Engineer: The target is the bacterial ribosomal silencing factor RsfS: MTRTKTETTPAPEPLLREEALARFAAAQVADNKGEDVVVLDVRGRSSVADFFVIGQGRSTRHVQGMVDKIQQALEARGARCLGVEGEAEGQWVLLDYDEVVVHLFYEPVRRFYDLEGLWREAPRLDLGTPGGAAAGD

The starting nanobody is: QVQLVESGGGLVQVGGSLRLSCVVSGSFFSIATMGWYRQAPGKRREMVADIRRDGTAKYAGSVKGRFTISRDNAKKTSYLQMNNVKPEDTGVYYCRLELFIDYWGQGTQVTVSS

The two are predicted to dock like this:
């Protein structure tokens, strides 16, 4: 990963990386009415990313509607989107921020794939709600 | 549905070259890490090489300098160029698409003869 800060002078507005970026992405999903938002710490477990941010929308159109808003918010904090997959269908959309991958699901599709079950050994980040932010299925 | 189809395997003489291809159908190729694994008779499947979406490649020590992994995202294809092959390179070679869910091809046989 490329550092975005200079070596001698900290930026007045720090660029988000790694865990902080994952937490901010999760907040953006929630701010756009995404539901059951969780962040999985997959460092040492996945070759694709360090964190998965997982959330859902009530419809495929809701999922599609979140994509641009989340991208704009993350870009404003210095995150570069390397790619978006699945947006045309809105069933399972991926936003690739290198060390952070954002998964936006239409709710029934989330239940079908059970990505959290596949990664159940990965720690979940506490998103500021006592008892964890992940909704139980 | 994601499917992986390997090709290019076969018989090759010691010191020779062979190029394996893996064509991927379905979504998510551009984000995935693509890998090549191999399994010799009586041995565990082992990593040979992988290549991340940004092109960064890793190799098993036994193949460094002889094998090259590459990818073509437009064609949704991963390649393994095998040069200066040795008898210990004999085995079934599997393509792996590593995502949040792993996908494997059915494998292609490579046999190195003296």
């Amino acid at each position: 990963m490329t550092r975005t800060k200079t070596e001698t002078t900290p930026a007045p507005e720090p660029l988000l990386r790694e865990e902080a970026l994952a937490r901010f992405a999760a907040a953006q999903v929630a701010d756009n009415k995404g539901e059951d938002v969780v962040v999985l710490d997959v460092r040492g477990r996945s070759s694709v990313a360090d964190f998965f941010v997982i959330g859902q929308g009530r419809s495929t159109r809701h999922v599609q509607g979140m994509v641009d808003k989340i991208q704009q918010a993350l870009e404003a904090r210095g995150a570069r989107c390397l790619g978006v997959e699945g947006e045309a269908e809105g069933q399972w959309v991926l936003l690739d921020y290198d060390e952070v991958v954002v998964h936006l699901f239409y709710e029934p599709v989330r239940r079908f794939y059970d990505l959290e079950g596949l990664w159940r050994e990965a720690p979940r980040l506490d998103l500021g709600t006592p008892g964890g932010a992940a909704a139980g299925d | 549905q994601v499917q992986l189809v390997e090709s290019g395997g076969g018989l090759v003489q010691v010191g020779g070259s062979l190029r394996l291809s893996c064509v991927v159908s379905g979504s998510f190729f551009s984000i995935a890490t693509m890998g090549w694994y191999r399994q010799a008779p009586g041995k565990r499947r082992e990593m040979v090489a992988d290549i991340r979406r940004d092109g960064t490649a890793k190799y098993a020590g036994s193949v460094k300098g002889r094998f090259t992994i590459s990818r073509d995202n437009a064609k949704k294809t991963s390649y393994l160029q095998m040069n200066n092959v040795k008898p210990e390179d004999t085995g079934v070679y599997y393509c792996r698409l590593e995502l949040f869910i792993d996908y494997w091809g059915q494998g292609t046989q490579v046999t190195v003869s003296s």

Analyst: All the structures and binding effects here are computed predictions, not laboratory measurements.

Engineer: Numbering sequentially along each chain, what does arginine 53 to tyrosine do in the binder's CDR2?

Analyst: The mutant is predicted to bind worse than the starting design, which remains the incumbent. Arg53 forms salt bridges with the target's Asp96 and Asp98 and hydrogen bonds to the backbone of Val48 and Asp98. The mutant has no reliable pose, but a neutral ring is probably a poor replacement for a positive charge beside those acids.

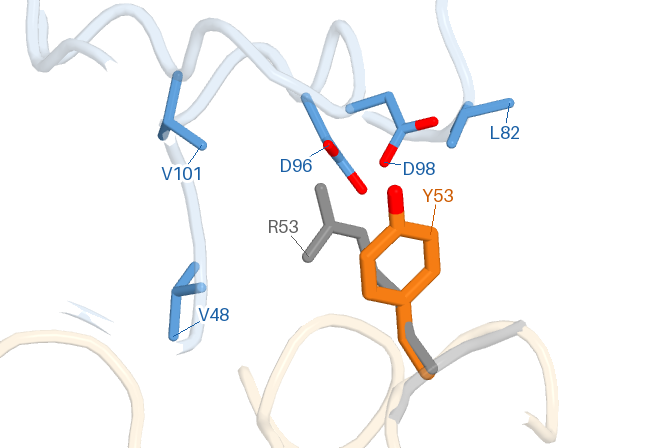
Arginine 53 to tyrosine, overlaid on the earlier pose, with the old side chain gray, the new one orange and target residues including Val48, Asp96 and Asp98 blue. In every panel, a dashed line is a polar contact in that particular model; the text goes by what most predictions agree on, which may be fewer bonds.

Engineer: And next door, aspartate 54 to asparagine?

Analyst: That is predicted to be advantageous, so Asn54 is carried forward. Neither side chain keeps a steady hold on the target, so contacts don't explain the gain. Removing a negative charge near an acidic patch may help.

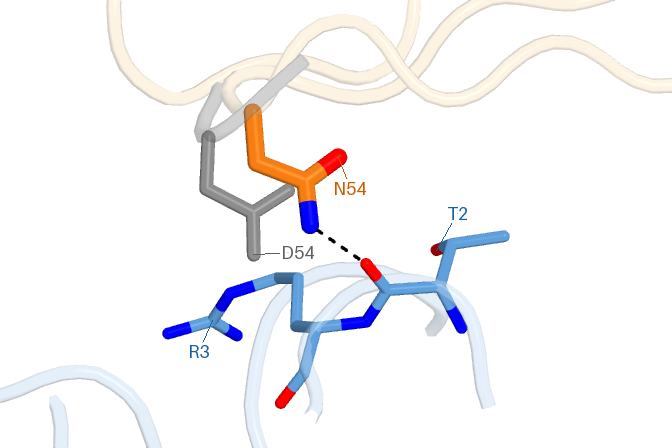
Aspartate 54 to asparagine, with target residues Thr2 and Arg3.

Engineer: What about threonine 33 to isoleucine in CDR1, with phenylalanine 100 to serine and isoleucine 101 to leucine in CDR3?

Analyst: Together they are predicted to be very damaging, and the incumbent stays. Its Thr33 hydrogen bonds to the target's Ser47, Phe100 occupies a hydrophobic pocket including the target's Phe52, Trp92 and Leu115, and Ile101 rests against the target's Tyr113, Leu115 and Leu118. The mutant cannot be placed with confidence. A small, polar serine would probably leave the pocket unfilled, though the three effects can't be separated.

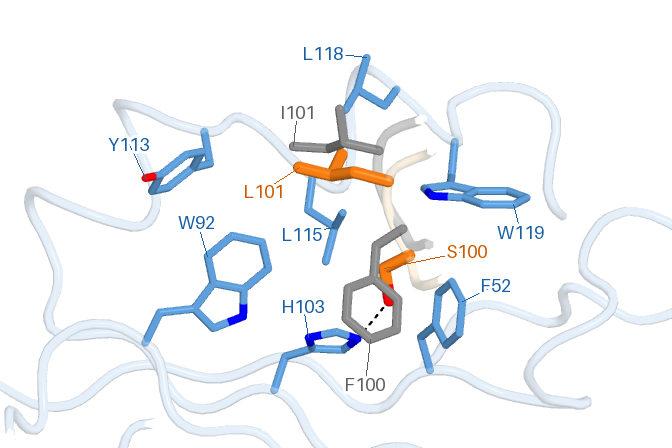
Phenylalanine 100 to serine and isoleucine 101 to leucine, with target residues including Phe52, Trp92 and Tyr113.

Engineer: Suppose we change phenylalanine 28 to isoleucine and alanine 32 to leucine in CDR1, plus arginine 52 to tryptophan in CDR2?

Analyst: This mutant is predicted to bind far worse and is dropped. In the incumbent, Phe28 lies against the target's Glu85, Trp92 and Leu94, while Ala32 and Arg52 only graze the target's Val48 and Ser47, respectively. No dependable pose emerges. Lost aromatic packing or added bulk at those close approaches could be responsible.

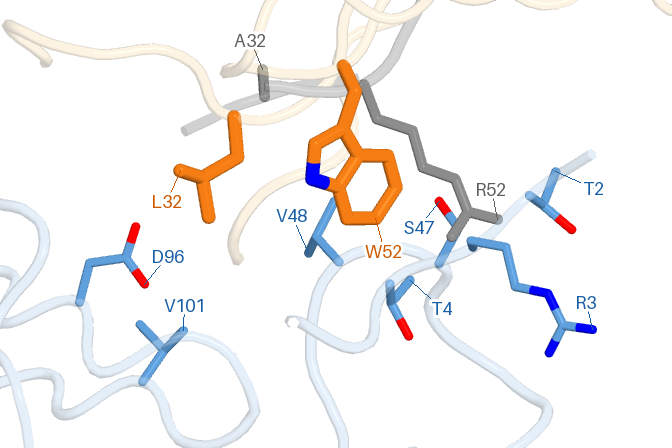
Arginine 52 to tryptophan and alanine 32 to leucine, with target residues including Ser47 and Val48.

Engineer: How do serine 30 to threonine and isoleucine 31 to arginine in CDR1 fare with tyrosine 103 to lysine in CDR3?

Analyst: The combination is predicted to be damaging, so none is kept. Ser30 hydrogen bonds to the target's Glu85, Ile31 sits against the target's Leu94, Asp96 and Val101, and the binder's Tyr103 has no lasting contact. The new contacts are uncertain. Arginine might suit that partly greasy surface poorly despite the nearby aspartate, but it isn't tested alone.

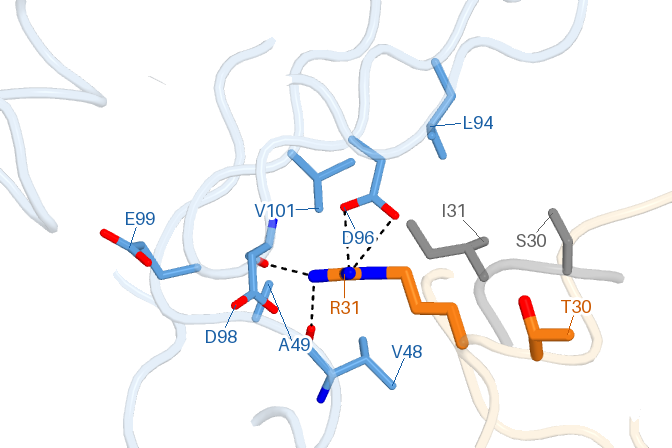
Isoleucine 31 to arginine and serine 30 to threonine, with target residues including Leu94, Asp96 and Val101.

Engineer: What does phenylalanine 100 to tyrosine do by itself?

Analyst: It is predicted to be severely damaging, and Phe100 stays. Besides filling the pocket, Phe100 hydrogen bonds through its backbone to the target's Trp119. With just a hydroxyl added, the binder has no convincing placement. The likely inference is that the pocket lacks either room or a hydrogen-bonding partner for a polar tip.

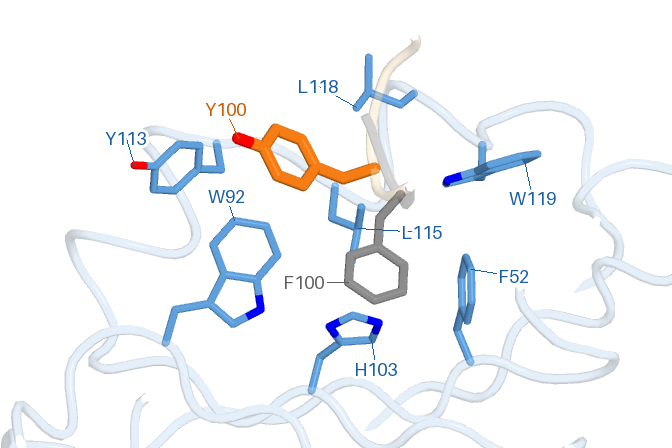
Phenylalanine 100 to tyrosine, with target residues including Phe52, Trp92, His103 and Trp119.

Engineer: Take phenylalanine 28 to glutamate, along with glutamate 98 to glutamine and phenylalanine 100 to alanine in CDR3.

Analyst: That mutant is predicted to bind worse, leaving the incumbent in place. Glu98 hydrogen bonds to both the side chain and backbone of the target's Ser47, and neutral glutamine may do so less well. Both rings that meet the target's Trp92 and Leu94 also disappear. Without a trustworthy pose, any of these could contribute.

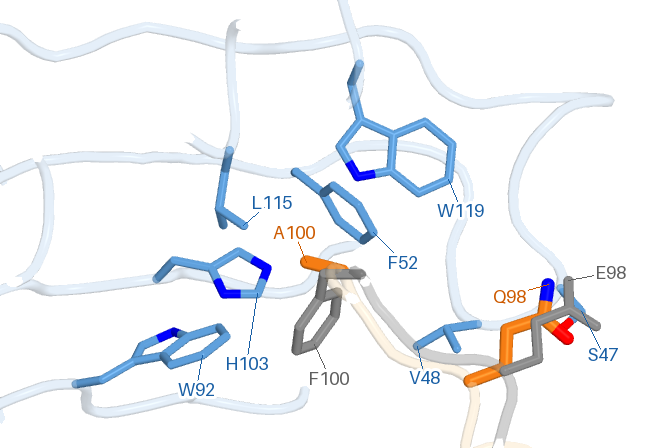
Phenylalanine 100 to alanine and glutamate 98 to glutamine, with target residues including Ser47, Phe52 and Trp92.

Engineer: What about serine 27 to asparagine in CDR1, with arginine 52 to histidine and arginine 53 to valine?

Analyst: These are predicted to be highly damaging and are discarded. Ser27 has no stable contact and Arg52 only a glancing one, whereas Arg53 pairs with the target's Asp96 and Asp98. The mutant's position is unresolved. Losing Arg53 is the leading suspect, since replacing it alone is also unfavorable.

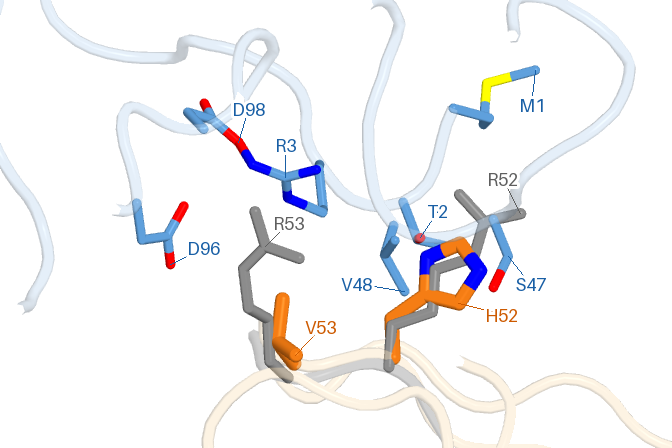
Arginine 53 to valine and arginine 52 to histidine, overlaid on the earlier pose, with target residues including Ser47, Asp96 and Asp98.

Engineer: And within CDR3, glutamate 98 to proline, phenylalanine 100 to leucine and tyrosine 103 to leucine?

Analyst: The mutant is predicted to bind much worse, so the incumbent holds. Proline cannot reproduce Glu98's hydrogen bonds to the target's Ser47, and it may distort the loop that carries binder residue 100 into the pocket. There is no reliable structure to check that against, and the result doesn't tell us how either leucine would fare alone.

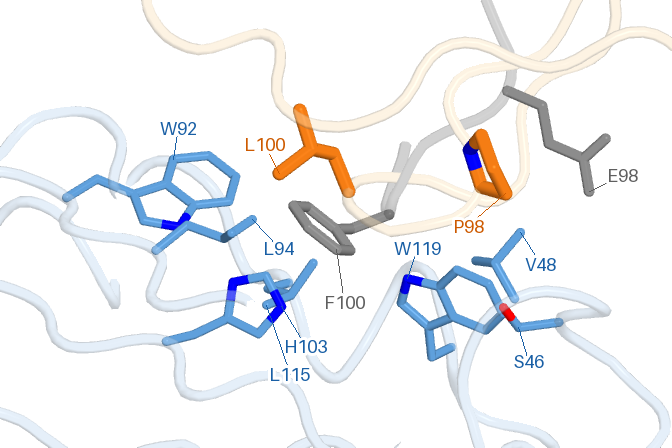
Phenylalanine 100 to leucine and glutamate 98 to proline, with target residues including Val48, Trp92 and Leu94.

Engineer: What happens with serine 30 to phenylalanine, threonine 33 to serine and phenylalanine 100 to methionine?

Analyst: This one is predicted to bind far better and becomes the incumbent. Where Ser30 offers a hydrogen bond to the target's Glu85, Phe30 lies against that residue and bonds to it through its own backbone. Ser33 gives up packing against the target's Ser47 but bonds to its backbone as well as its side chain.

Met100 keeps the target's Phe52, Trp92, His103 and Leu115 and the bond to Trp119, while trading Val48, Leu94 and Val101 for packing against Ile54, Phe105 and Trp119. A flexible, nonpolar chain may follow the pocket better than a rigid ring. Elsewhere, the binder's Leu99 now meets the target's Trp92 and Leu94, and the target's Glu85 gains a bond from Ile31's backbone while losing its packing with Phe28. No single mutation can take the credit.

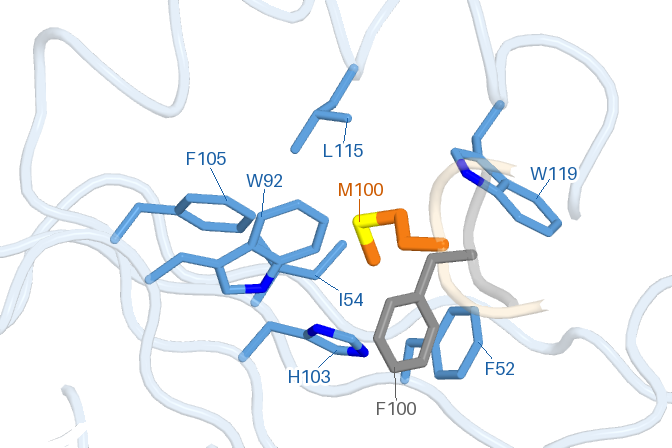
Phenylalanine 100 to methionine, with target residues including Phe52, Ile54, Phe105 and Trp119.

Engineer: From there, serine 33 to threonine and methionine 100 to leucine?

Analyst: The pair is predicted to be advantageous, and both are kept. Thr33 retains a hydrogen bond to the target's Ser47, exchanging the bond to its backbone for packing. Leu100 reaches the same pocket residues as methionine and, being less flexible, may pay less to settle there, though the two effects aren't isolated. Leucine's earlier poor showing therefore probably reflects the residues accompanying it.

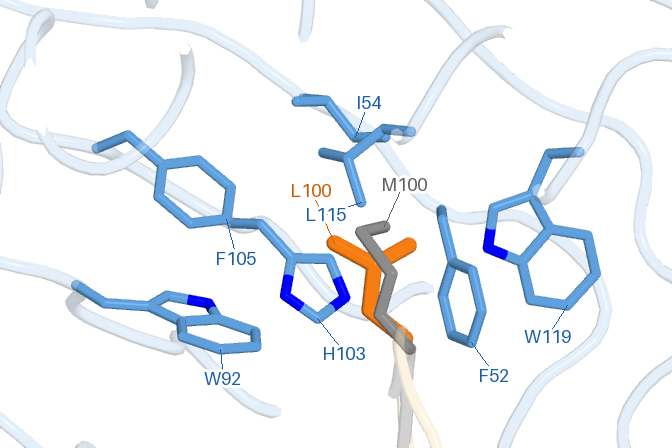
Methionine 100 to leucine, with target residues including Ile54, Trp92, Phe105 and Leu115.

Engineer: How about arginine 53 to serine with asparagine 54 to aspartate?

Analyst: That is predicted to be very damaging, and neither is adopted. The incumbent's Arg53 forms a salt bridge with the target's Asp96 and bonds to the backbone of Val48 and Asp98. The mutant finds no clear pose. Removing a positive charge and adding a negative one plausibly both work against this acidic patch.

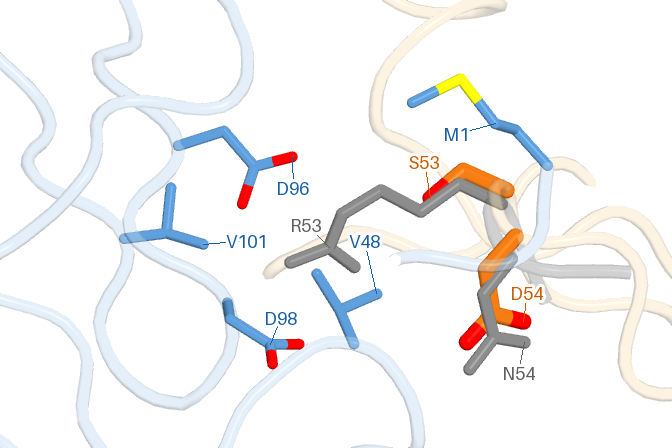
Arginine 53 to serine and asparagine 54 to aspartate, overlaid on the earlier pose, with target residues including Val48, Asp96 and Asp98.

Engineer: What does isoleucine 101 to tryptophan do?

Analyst: The mutant is predicted to bind far worse, so Ile101 stays. Tryptophan keeps isoleucine's contacts with the target's Trp92, Tyr113 and Leu115 and adds Leu118. The binder's Phe28 regains packing with the target's Glu85, while its Leu99 loses the target's His103. The bulky ring may displace CDR3, but these contacts don't explain so large a setback.

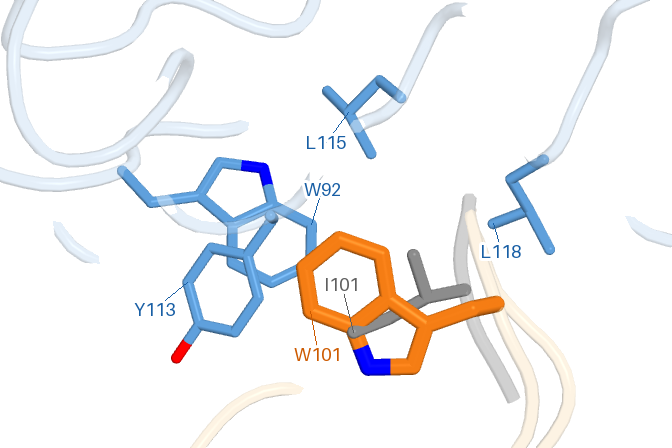
Isoleucine 101 to tryptophan, with target residues Trp92, Tyr113, Leu115 and Leu118.

Engineer: And arginine 53 to tyrosine on the present incumbent?

Analyst: Here it is predicted to be strongly damaging, and Arg53 is retained. Tyrosine cannot supply the salt bridge to the target's Asp96, and again the binder cannot be reliably placed. The gains elsewhere apparently don't make this arginine dispensable.

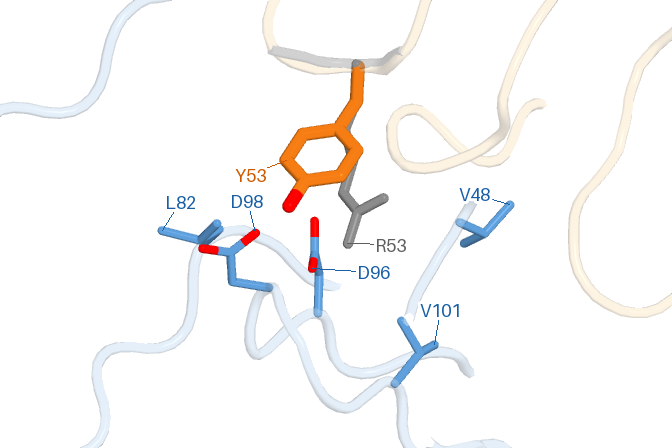
Arginine 53 to tyrosine, overlaid on the earlier pose, with target residues including Val48, Asp96 and Asp98.

Engineer: What about phenylalanine 30 to arginine?

Analyst: It is predicted to be tolerated, with essentially no change, so the incumbent keeps Phe30. Arg30 forms a salt bridge with the target's Glu85 in place of phenylalanine's packing and backbone bond. That glutamate also loses its bond to the binder's Ile31 and regains packing with Phe28. The exchanges seem to cancel out.

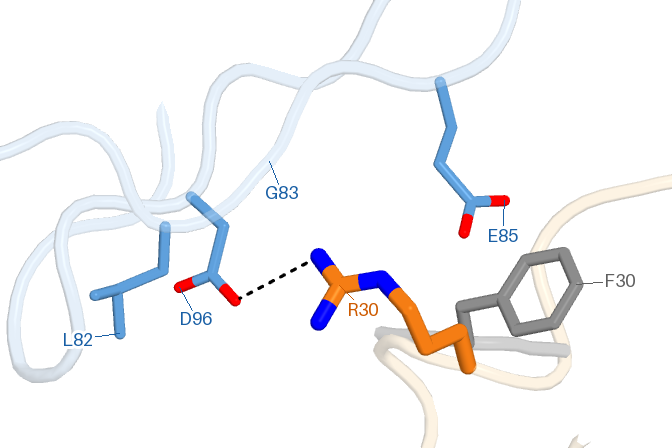
Phenylalanine 30 to arginine, with target residues Leu82, Gly83, Glu85 and Asp96.

Engineer: Which design is best overall?

Analyst: The one carrying serine 30 to phenylalanine, aspartate 54 to asparagine and phenylalanine 100 to leucine, with Thr33 restored. Its interface is confidently modelled, and it is predicted to bind far better than the start: QVQLVESGGGLVQVGGSLRLSCVVSGSFFFIATMGWYRQAPGKRREMVADIRRNGTAKYAGSVKGRFTISRDNAKKTSYLQMNNVKPEDTGVYYCRLELLIDYWGQGTQVTVSS

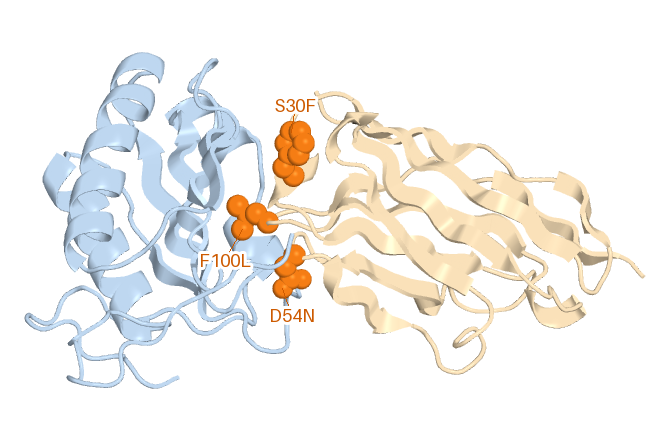
The final complex, with the target pale blue, the binder pale orange and side chains that differ from the start as orange spheres.

Engineer: So what does this target want from a binder?

Analyst: The predictions favor a nonpolar, aliphatic side chain at binder position 100, leucine or methionine, in the target pocket lined by Phe52, Ile54, Trp92, Phe105 and Trp119, with the binder's Leu99 and Ile101 packing alongside. They favor Arg53 facing the target's Asp96 and Asp98, with neutral asparagine rather than aspartate at binder position 54.

The best design also holds the target's Ser47 through hydrogen bonds from Thr33 and Glu98, and covers the target's Leu94 with hydrophobic Phe28 and Ile31, although none of those is tested alone. CDR1's backbone bonds to the target's Glu85, and binder position 30 accepts phenylalanine or arginine. The predictions argue against replacing Arg53, putting tyrosine at 100 or putting tryptophan at 101, and, less certainly, against very small residues at 100 or proline at 98.